# A minibinder for a PLD phosphodiesterase domain-containing protein, swap by swap

The starting design is a 76-residue minibinder that lays two helices against a mostly helical patch of its target, a PLD phosphodiesterase domain-containing protein from unclassified Candidatus Saccharibacteria. All structures and binding outcomes here come from computation, not measurement.

Starting design: QKPTEEEEKKFSRVMVKTYDLMVKLKQEGKPVSPADWNAFWDLAKKFHEGKYSPEEDLKKLEKLKKELEEELKKLQ

Target, possibly one domain of the full protein: MFSLTPSLLYDQTTFYNAFLHDLRIGKTLVIIESPFITKKRMDLLLPTLSKLRSKGVRVIVNTKPFSEHDLSYQSQAMWAVKAMQDLGIGVLMTGGHHRKLAIVDDDILWEGSLNILSQNDSCELMRRIKSDVAVTEMLRFTGIKKWC

Here is the predicted structure of the unmutated complex.
Amino acid sequence: MFSLTPSLLYDQTTFYNAFLHDLRIGKTLVIIESPFITKKRMDLLLPTLSKLRSKGVRVIVNTKPFSEHDLSYQSQAMWAVKAMQDLGIGVLMTGGHHRKLAIVDDDILWEGSLNILSQNDSCELMRRIKSDVAVTEMLRFTGIKKWC
Amino acid sequence: QKPTEEEEKKFSRVMVKTYDLMVKLKQEGKPVSPADWNAFWDLAKKFHEGKYSPEEDLKKLEKLKKELEEELKKLQ
Repeated sequence: MFSLTPSLLYDQTTFYNAFLHDLRIGKTLVIIESPFITKKRMDLLLPTLSKLRSKGVRVIVNTKPFSEHDLSYQSQAMWAVKAMQDLGIGVLMTGGHHRKLAIVDDDILWEGSLNILSQNDSCELMRRIKSDVAVTEMLRFTGIKKWC
Repeated sequence: QKPTEEEEKKFSRVMVKTYDLMVKLKQEGKPVSPADWNAFWDLAKKFHEGKYSPEEDLKKLEKLKKELEEELKKLQ
């Protein structure tokens, strides 16, 4: 994937504001893959995800099975999954999954090192790519399109 | 009054196993009843809030797990 397609880099201090902006303007589809989930990050994101669901936007979240979450955070993961399911969010739990990505509609791709639903204070990067080709490729690569 | 670290680990392990059974039953075409899902999620809420009884609520959870294991055996 070499690029004539512009992309922008974000770090742990700039990512969430930019990501929330993209989520708020989402119209059809939001996909989030994050290996782990914490209450702190879900508290940040759930209000926006709830608004997306009230507008009829499809929302899909993929995380690890509970057995693969850190033991001390398994209760938070269970709470978060219930909260998302109550909103009508499709929750997948793929064994061995460790990807950090998000897709908004058909042309915004976020990818990088940042655990979207659990990042605390680590130094991370995320790349934002506005490209329907990149989104199509990622959906095929991950196989997640079949859940859409 | 708070559960010990060992009690919390045990409760979490049984919660995880119980959830996996419920998903497996759904995948095998035998959906878990709304009542069983509600019982599970009520225990998960208590667990998340740290307000569960390490003996009484664990007994409820293990009873649910056993019932689900028996249902799964009927499919195999």

On the binder's first helix, K9 rests against target L71, S12 hydrogen-bonds to target Q74, and M15 meets target M78. Farther along, V16 sits against target F66, S67 and M78, and Y19 against target F66 and M93. On the second helix, W41 covers target M78 and K82, F47 touches target S75, and H48 lies against target K39, Q76 and W79.

Each mutant is made from the best design so far, the incumbent, and compared with it. All swaps are in the binder.

## 1. D20E/G50K

Q: What comes of D20E/G50K, which lengthens an acid on the first helix and puts lysine in a loop?

A: The mutant ranks about level with the start, which remains the incumbent. Neither original residue has a steady contact with the target. E20 just grazes target S67, and K50 finds no lasting partner, so the interface seems to have little to gain or lose.

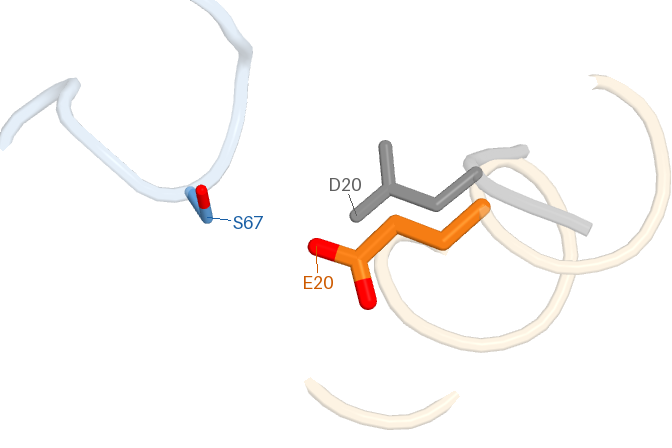
D20E beside target S67, with the old side chain in gray, the new one in orange and the target in blue. Each close-up shows one of several predicted models, with close polar atoms joined by dashes; only those that persist from model to model count as bonds in the text.

## 2. F47L

Q: How does the design respond when F47L trades a ring on the second helix for a smaller, branched side chain?

A: It ranks higher, and the mutant becomes the incumbent. L47 rests on target S75, as F47 did. Elsewhere, binder V16 loses its contact with target M78, and binder H48 its contact with target K39. Leucine may fit more comfortably against the helix carrying that small serine, but the contacts alone do not explain the gain.

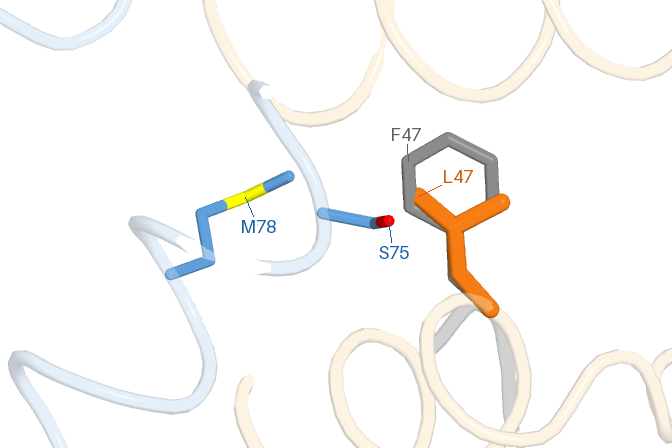
F47L with target S75 and M78.

## 3. Y19F

Q: Y19F removes a hydroxyl from the first helix and keeps the aromatic ring. What follows?

A: The mutant is far less likely to bind, by the model, and Y19 stays. Tyrosine lies against target F66 and M93, whereas the phenylalanine version cannot be placed reliably on the target. Since the hydroxyl is the only difference, it appears to matter, perhaps through a polar interaction, although no hydrogen-bond partner is identified.

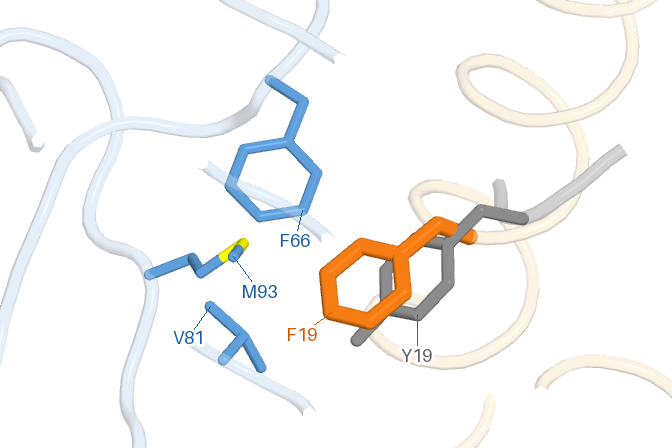
Y19F with target F66, V81 and M93.

## 4. K9R/M15F

Q: What happens with K9R/M15F, which keeps a positive charge and adds a ring on the first helix?

A: The ranking drops steeply, and neither swap is kept. In the incumbent, K9 leans on target L71 and M15 on target M78; the mutant has no dependable predicted position. A rigid ring may not fit where flexible methionine does, but arginine could also contribute to the loss.

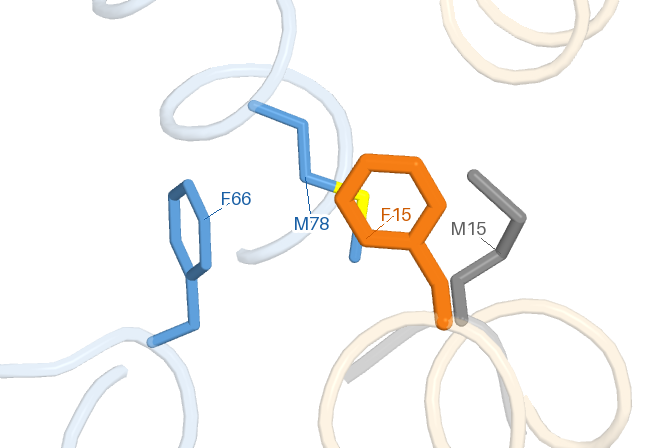
M15F with target F66 and M78.

## 5. H48F

Q: Where does H48F, a change from a polar ring to a nonpolar one on the second helix, leave the design?

A: It is more likely to bind, by the model, and H48F joins F47L in the incumbent. H48 touched target Q76 and W79. F48 keeps those neighbors and also reaches target K39 and S75. The larger, more hydrophobic ring probably suits a surface that includes tryptophan and the hydrocarbon portions of lysine and glutamine.

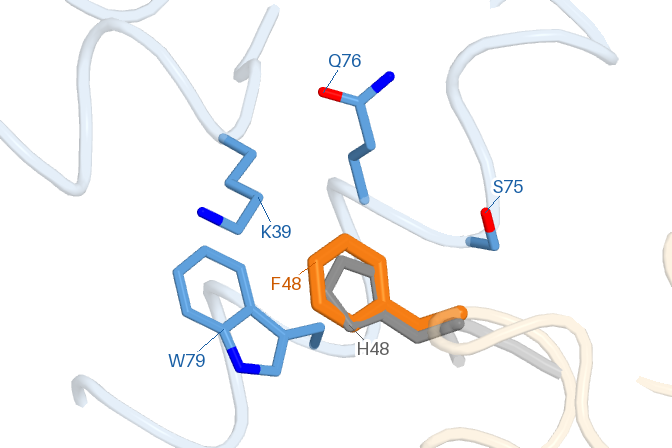
H48F with target K39, S75, Q76 and W79.

## 6. S12G

Q: S12G removes a small polar side chain from the first helix. How does the mutant compare?

A: It ranks about the same, so the incumbent keeps serine. In this incumbent, S12 only brushes target L71 and Q74, without the hydrogen bond seen at the start. G12 still lightly touches target Q74. The serine side chain seems to contribute little in this setting.

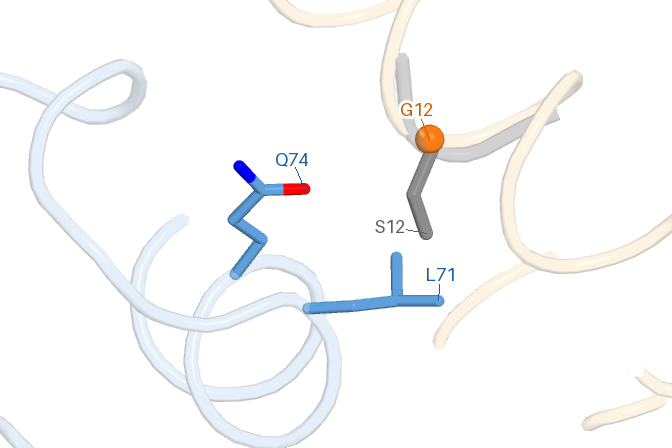
S12G with target L71 and Q74.

## 7. F48M

Q: What is the effect of F48M, which puts a flexible hydrophobic chain in place of the second-helix ring?

A: This mutant ranks far lower, and F48 is retained. Methionine touches the same target residues, K39, S75, Q76 and W79, so the identity of the neighbors cannot explain the drop. Taken with the histidine result, it suggests that the site prefers a side chain that is both flat and nonpolar.

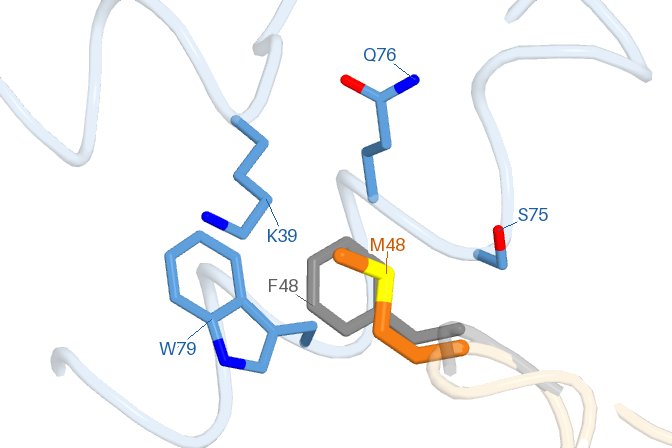
F48M with target K39, S75, Q76 and W79.

## 8. R13E/L43F

Q: R13E/L43F reverses a charge on the first helix and enlarges a hydrophobic residue on the second. How does the pair fare?

A: The pair ranks higher, and both swaps enter the incumbent. R13 skimmed target L71 and Q74, while E13 skims only L71. Position 43 has no steady target contact as either leucine or phenylalanine. These contacts do not account for the gain. Altered charge or packing within the binder might, but this mutant cannot separate the two swaps.

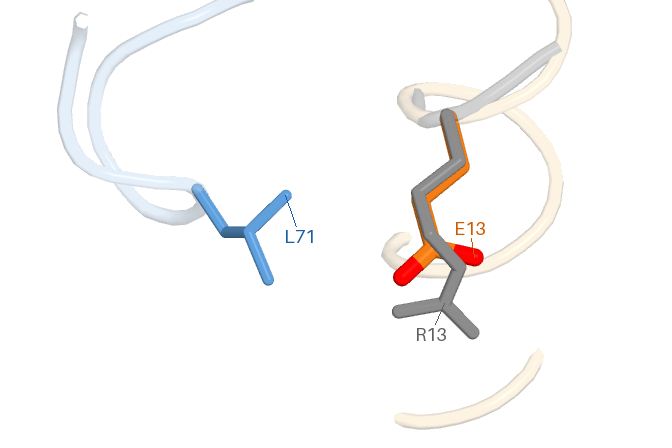
R13E with target L71.

## 9. D20F

Q: What does D20F do by replacing a first-helix acid with a hydrophobic ring?

A: It makes the design much less likely to bind, by the model, and is dropped. D20 grazed target S67; F20 presses against target F66, and the binder shifts. Binder S12 moves its hydrogen bond from target Q74 to S75, and binder V16 and Y19 pick up target M78. Meanwhile, binder K9 loses target L71, and binder M15 loses target M78. The new contacts apparently come at the cost of a more favorable overall seating.

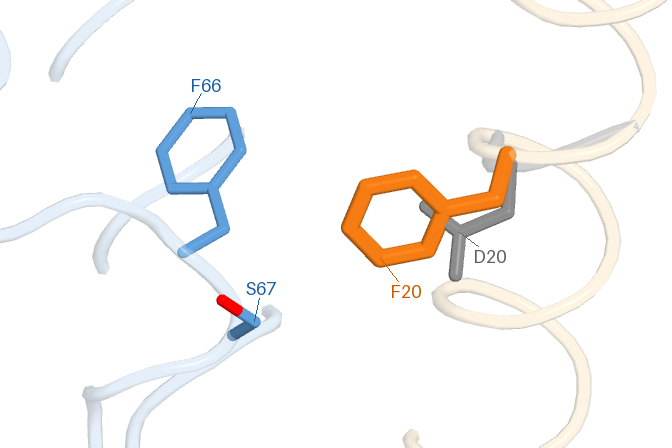
D20F with target F66 and S67, the old binder overlaid on the new pose.

## 10. V16L/W41E

Q: How does V16L/W41E fare, with a longer side chain on the first helix and an acid replacing tryptophan on the second?

A: It falls far below the incumbent, and both swaps are discarded. V16 sat against target F66, S67 and Q74, and W41 against target M78 and K82. The mutant finds no convincing placement. Glutamate could in principle pair with the target lysine, but it gives up a broad nonpolar surface, and leucine may crowd its own site. Either swap, or both, could be responsible.

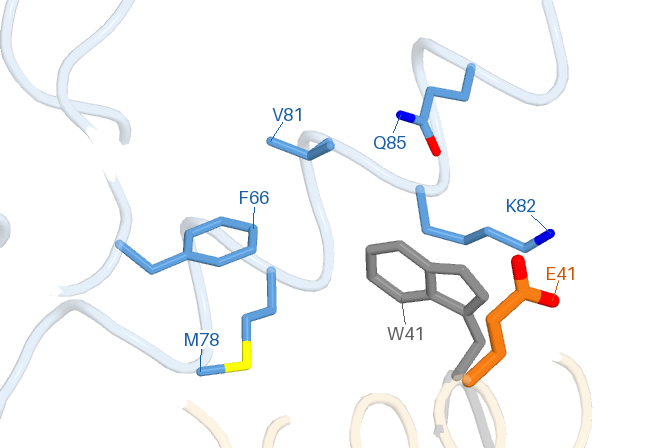
W41E with target F66, M78, V81, K82 and Q85, the mutant overlaid on the earlier design's pose.

## 11. E13P/M15I

Q: What results from E13P/M15I, which puts proline and isoleucine into the first helix?

A: The mutant ranks much lower, leaving the incumbent in place. E13 had only a glancing contact with target L71, while M15 lay against target M78. After the swaps, the model cannot settle on a bound arrangement. Proline lacks the backbone NH used in helical hydrogen bonds, and isoleucine adds bulk close to the backbone, so both are plausible causes.

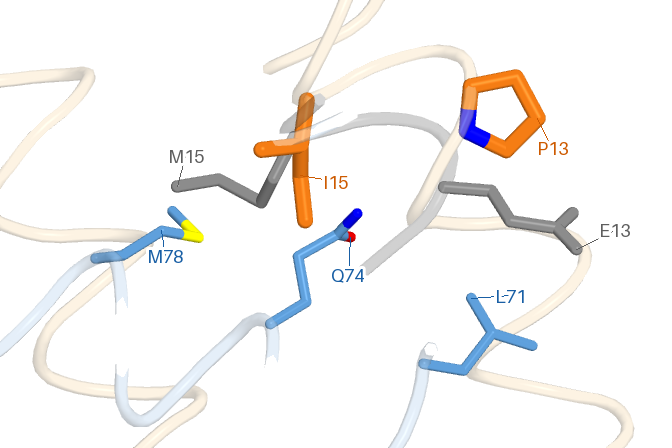
E13P/M15I with target L71, Q74 and M78.

## 12. M15V

Q: And what of M15V alone, a shorter hydrophobic residue on the first helix?

A: Binding becomes far less likely, by the model, so M15 stays. Valine still touches target M78, as methionine did, so merely keeping that contact is not enough. Methionine's reach and flexibility may give a closer fit, and it generally favors helices more than valine does. This reading also fits the phenylalanine and isoleucine mutants, though each carried a second swap.

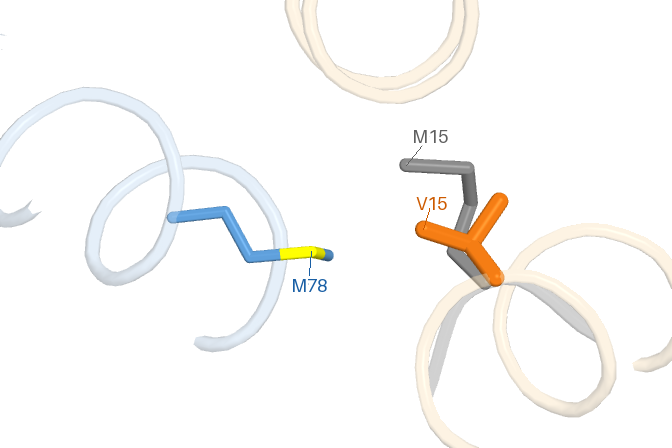
M15V with target M78.

## 13. D20E

Q: How does the first-helix swap D20E compare when made without G50K?

A: The ranking is essentially unchanged, and D20 remains. Both acids make only light contact with target S67. In agreement with the first mutant, a little extra length seems to be tolerated here when the charge is preserved.

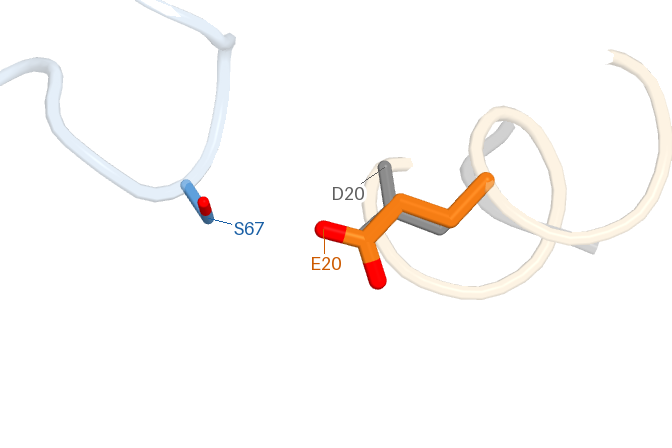
D20E with target S67.

## 14. D20Y

Q: D20Y gives the same position an aromatic ring with a polar tip. What is the result?

A: The design ranks far lower, and the swap is not kept. Where D20 grazed target S67, tyrosine leaves the binder without a reliable placement. Both rings tried here fare poorly while glutamate is tolerated, which points to excess bulk, loss of the negative charge, or both.

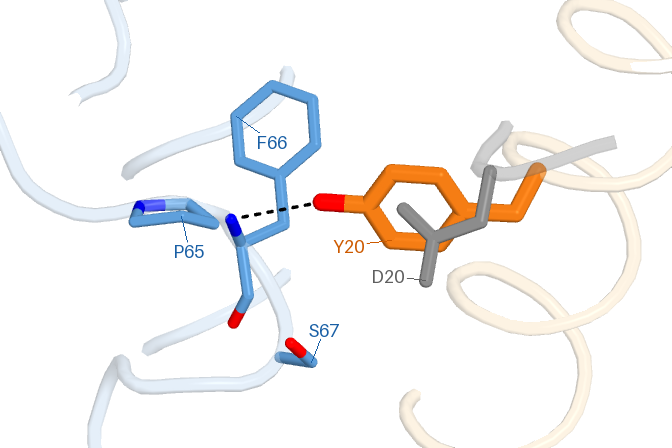
D20Y with target P65, F66 and S67.

## 15. E13R

Q: What happens when E13R restores the original first-helix arginine while F43 stays?

A: The mutant roughly ties with the incumbent, which keeps E13. Glutamate brushes target L71, and arginine makes no steady contact. Because undoing R13E costs so little, L43F is the likelier source of the gain in mutant 8. Its effect would presumably be indirect, perhaps through packing within the binder.

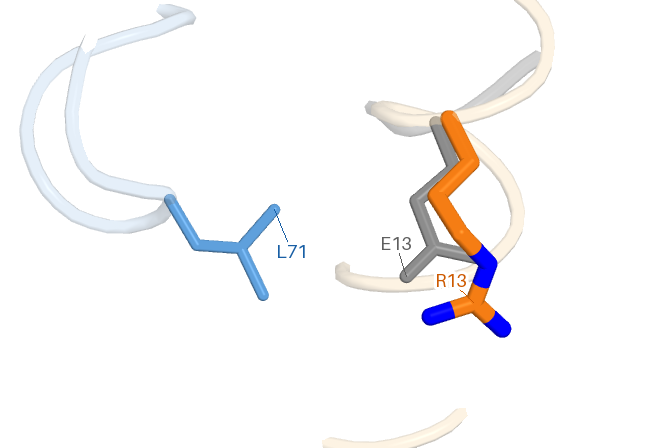
E13R with target L71.

## 16. V16F

Q: How does the design take V16F, which exchanges a compact first-helix side chain for a ring?

A: It is much less likely to bind, by the model, and V16 stays. Valine nestles against target F66, S67 and Q74, but with phenylalanine the binder's position becomes uncertain. The space is probably too tight for a ring. The earlier mutant containing V16L is consistent with a size limit, although W41E clouds that comparison.

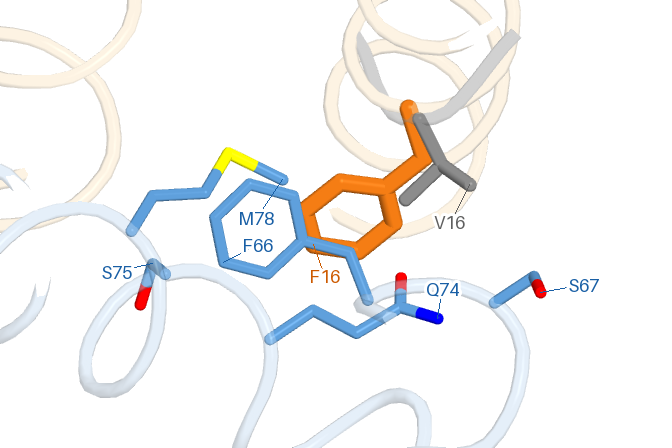
V16F with target F66, S67, Q74, S75 and M78, the mutant overlaid on the earlier design's pose.

## What this target wants from a binder

The best design overall is mutant 8, which carries R13E/L43F/F47L/H48F relative to the start. It ranks far higher than the starting design, and its interface is predicted with confidence.

Final design: QKPTEEEEKKFSEVMVKTYDLMVKLKQEGKPVSPADWNAFWDFAKKLFEGKYSPEEDLKKLEKLKKELEEELKKLQ

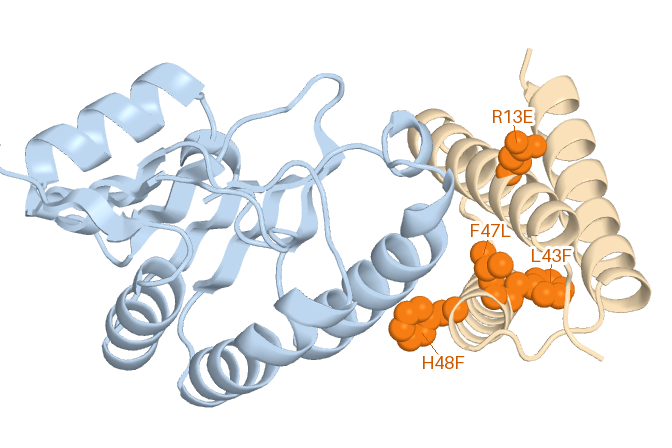
The final complex, with the target in pale blue, the binder in pale orange and side chains that differ from the start as orange spheres.

On the binder's first helix, the predictions favor a long, flexible methionine at 15 against target M78, a compact valine at 16 against target F66, S67 and Q74, and a tyrosine at 19, hydroxyl included, against target F66 and M93. Binder K9 rests on target L71 but was never changed alone. Binder S12 hydrogen-bonds to target Q74, though glycine did about as well in an earlier incumbent.

On the second helix, they favor leucine over phenylalanine at 47, beside target S75, and a nonpolar aromatic ring at 48, against target K39, S75, Q76 and W79. Binder W41 and A44 both meet target M78, and W41 also reaches target K82; keeping the tryptophan is prudent, although its role was not isolated. Phenylalanine at 43 probably helps without steadily touching the target.

The predictions accept either charge at binder position 13 and either acid at 20. They disfavor rings at 16 and 20, phenylalanine at 19, valine at 15 and methionine at 48, and, less certainly, proline within the first helix. Across this surface, they appear to reward a side chain's particular shape more than added hydrophobic bulk.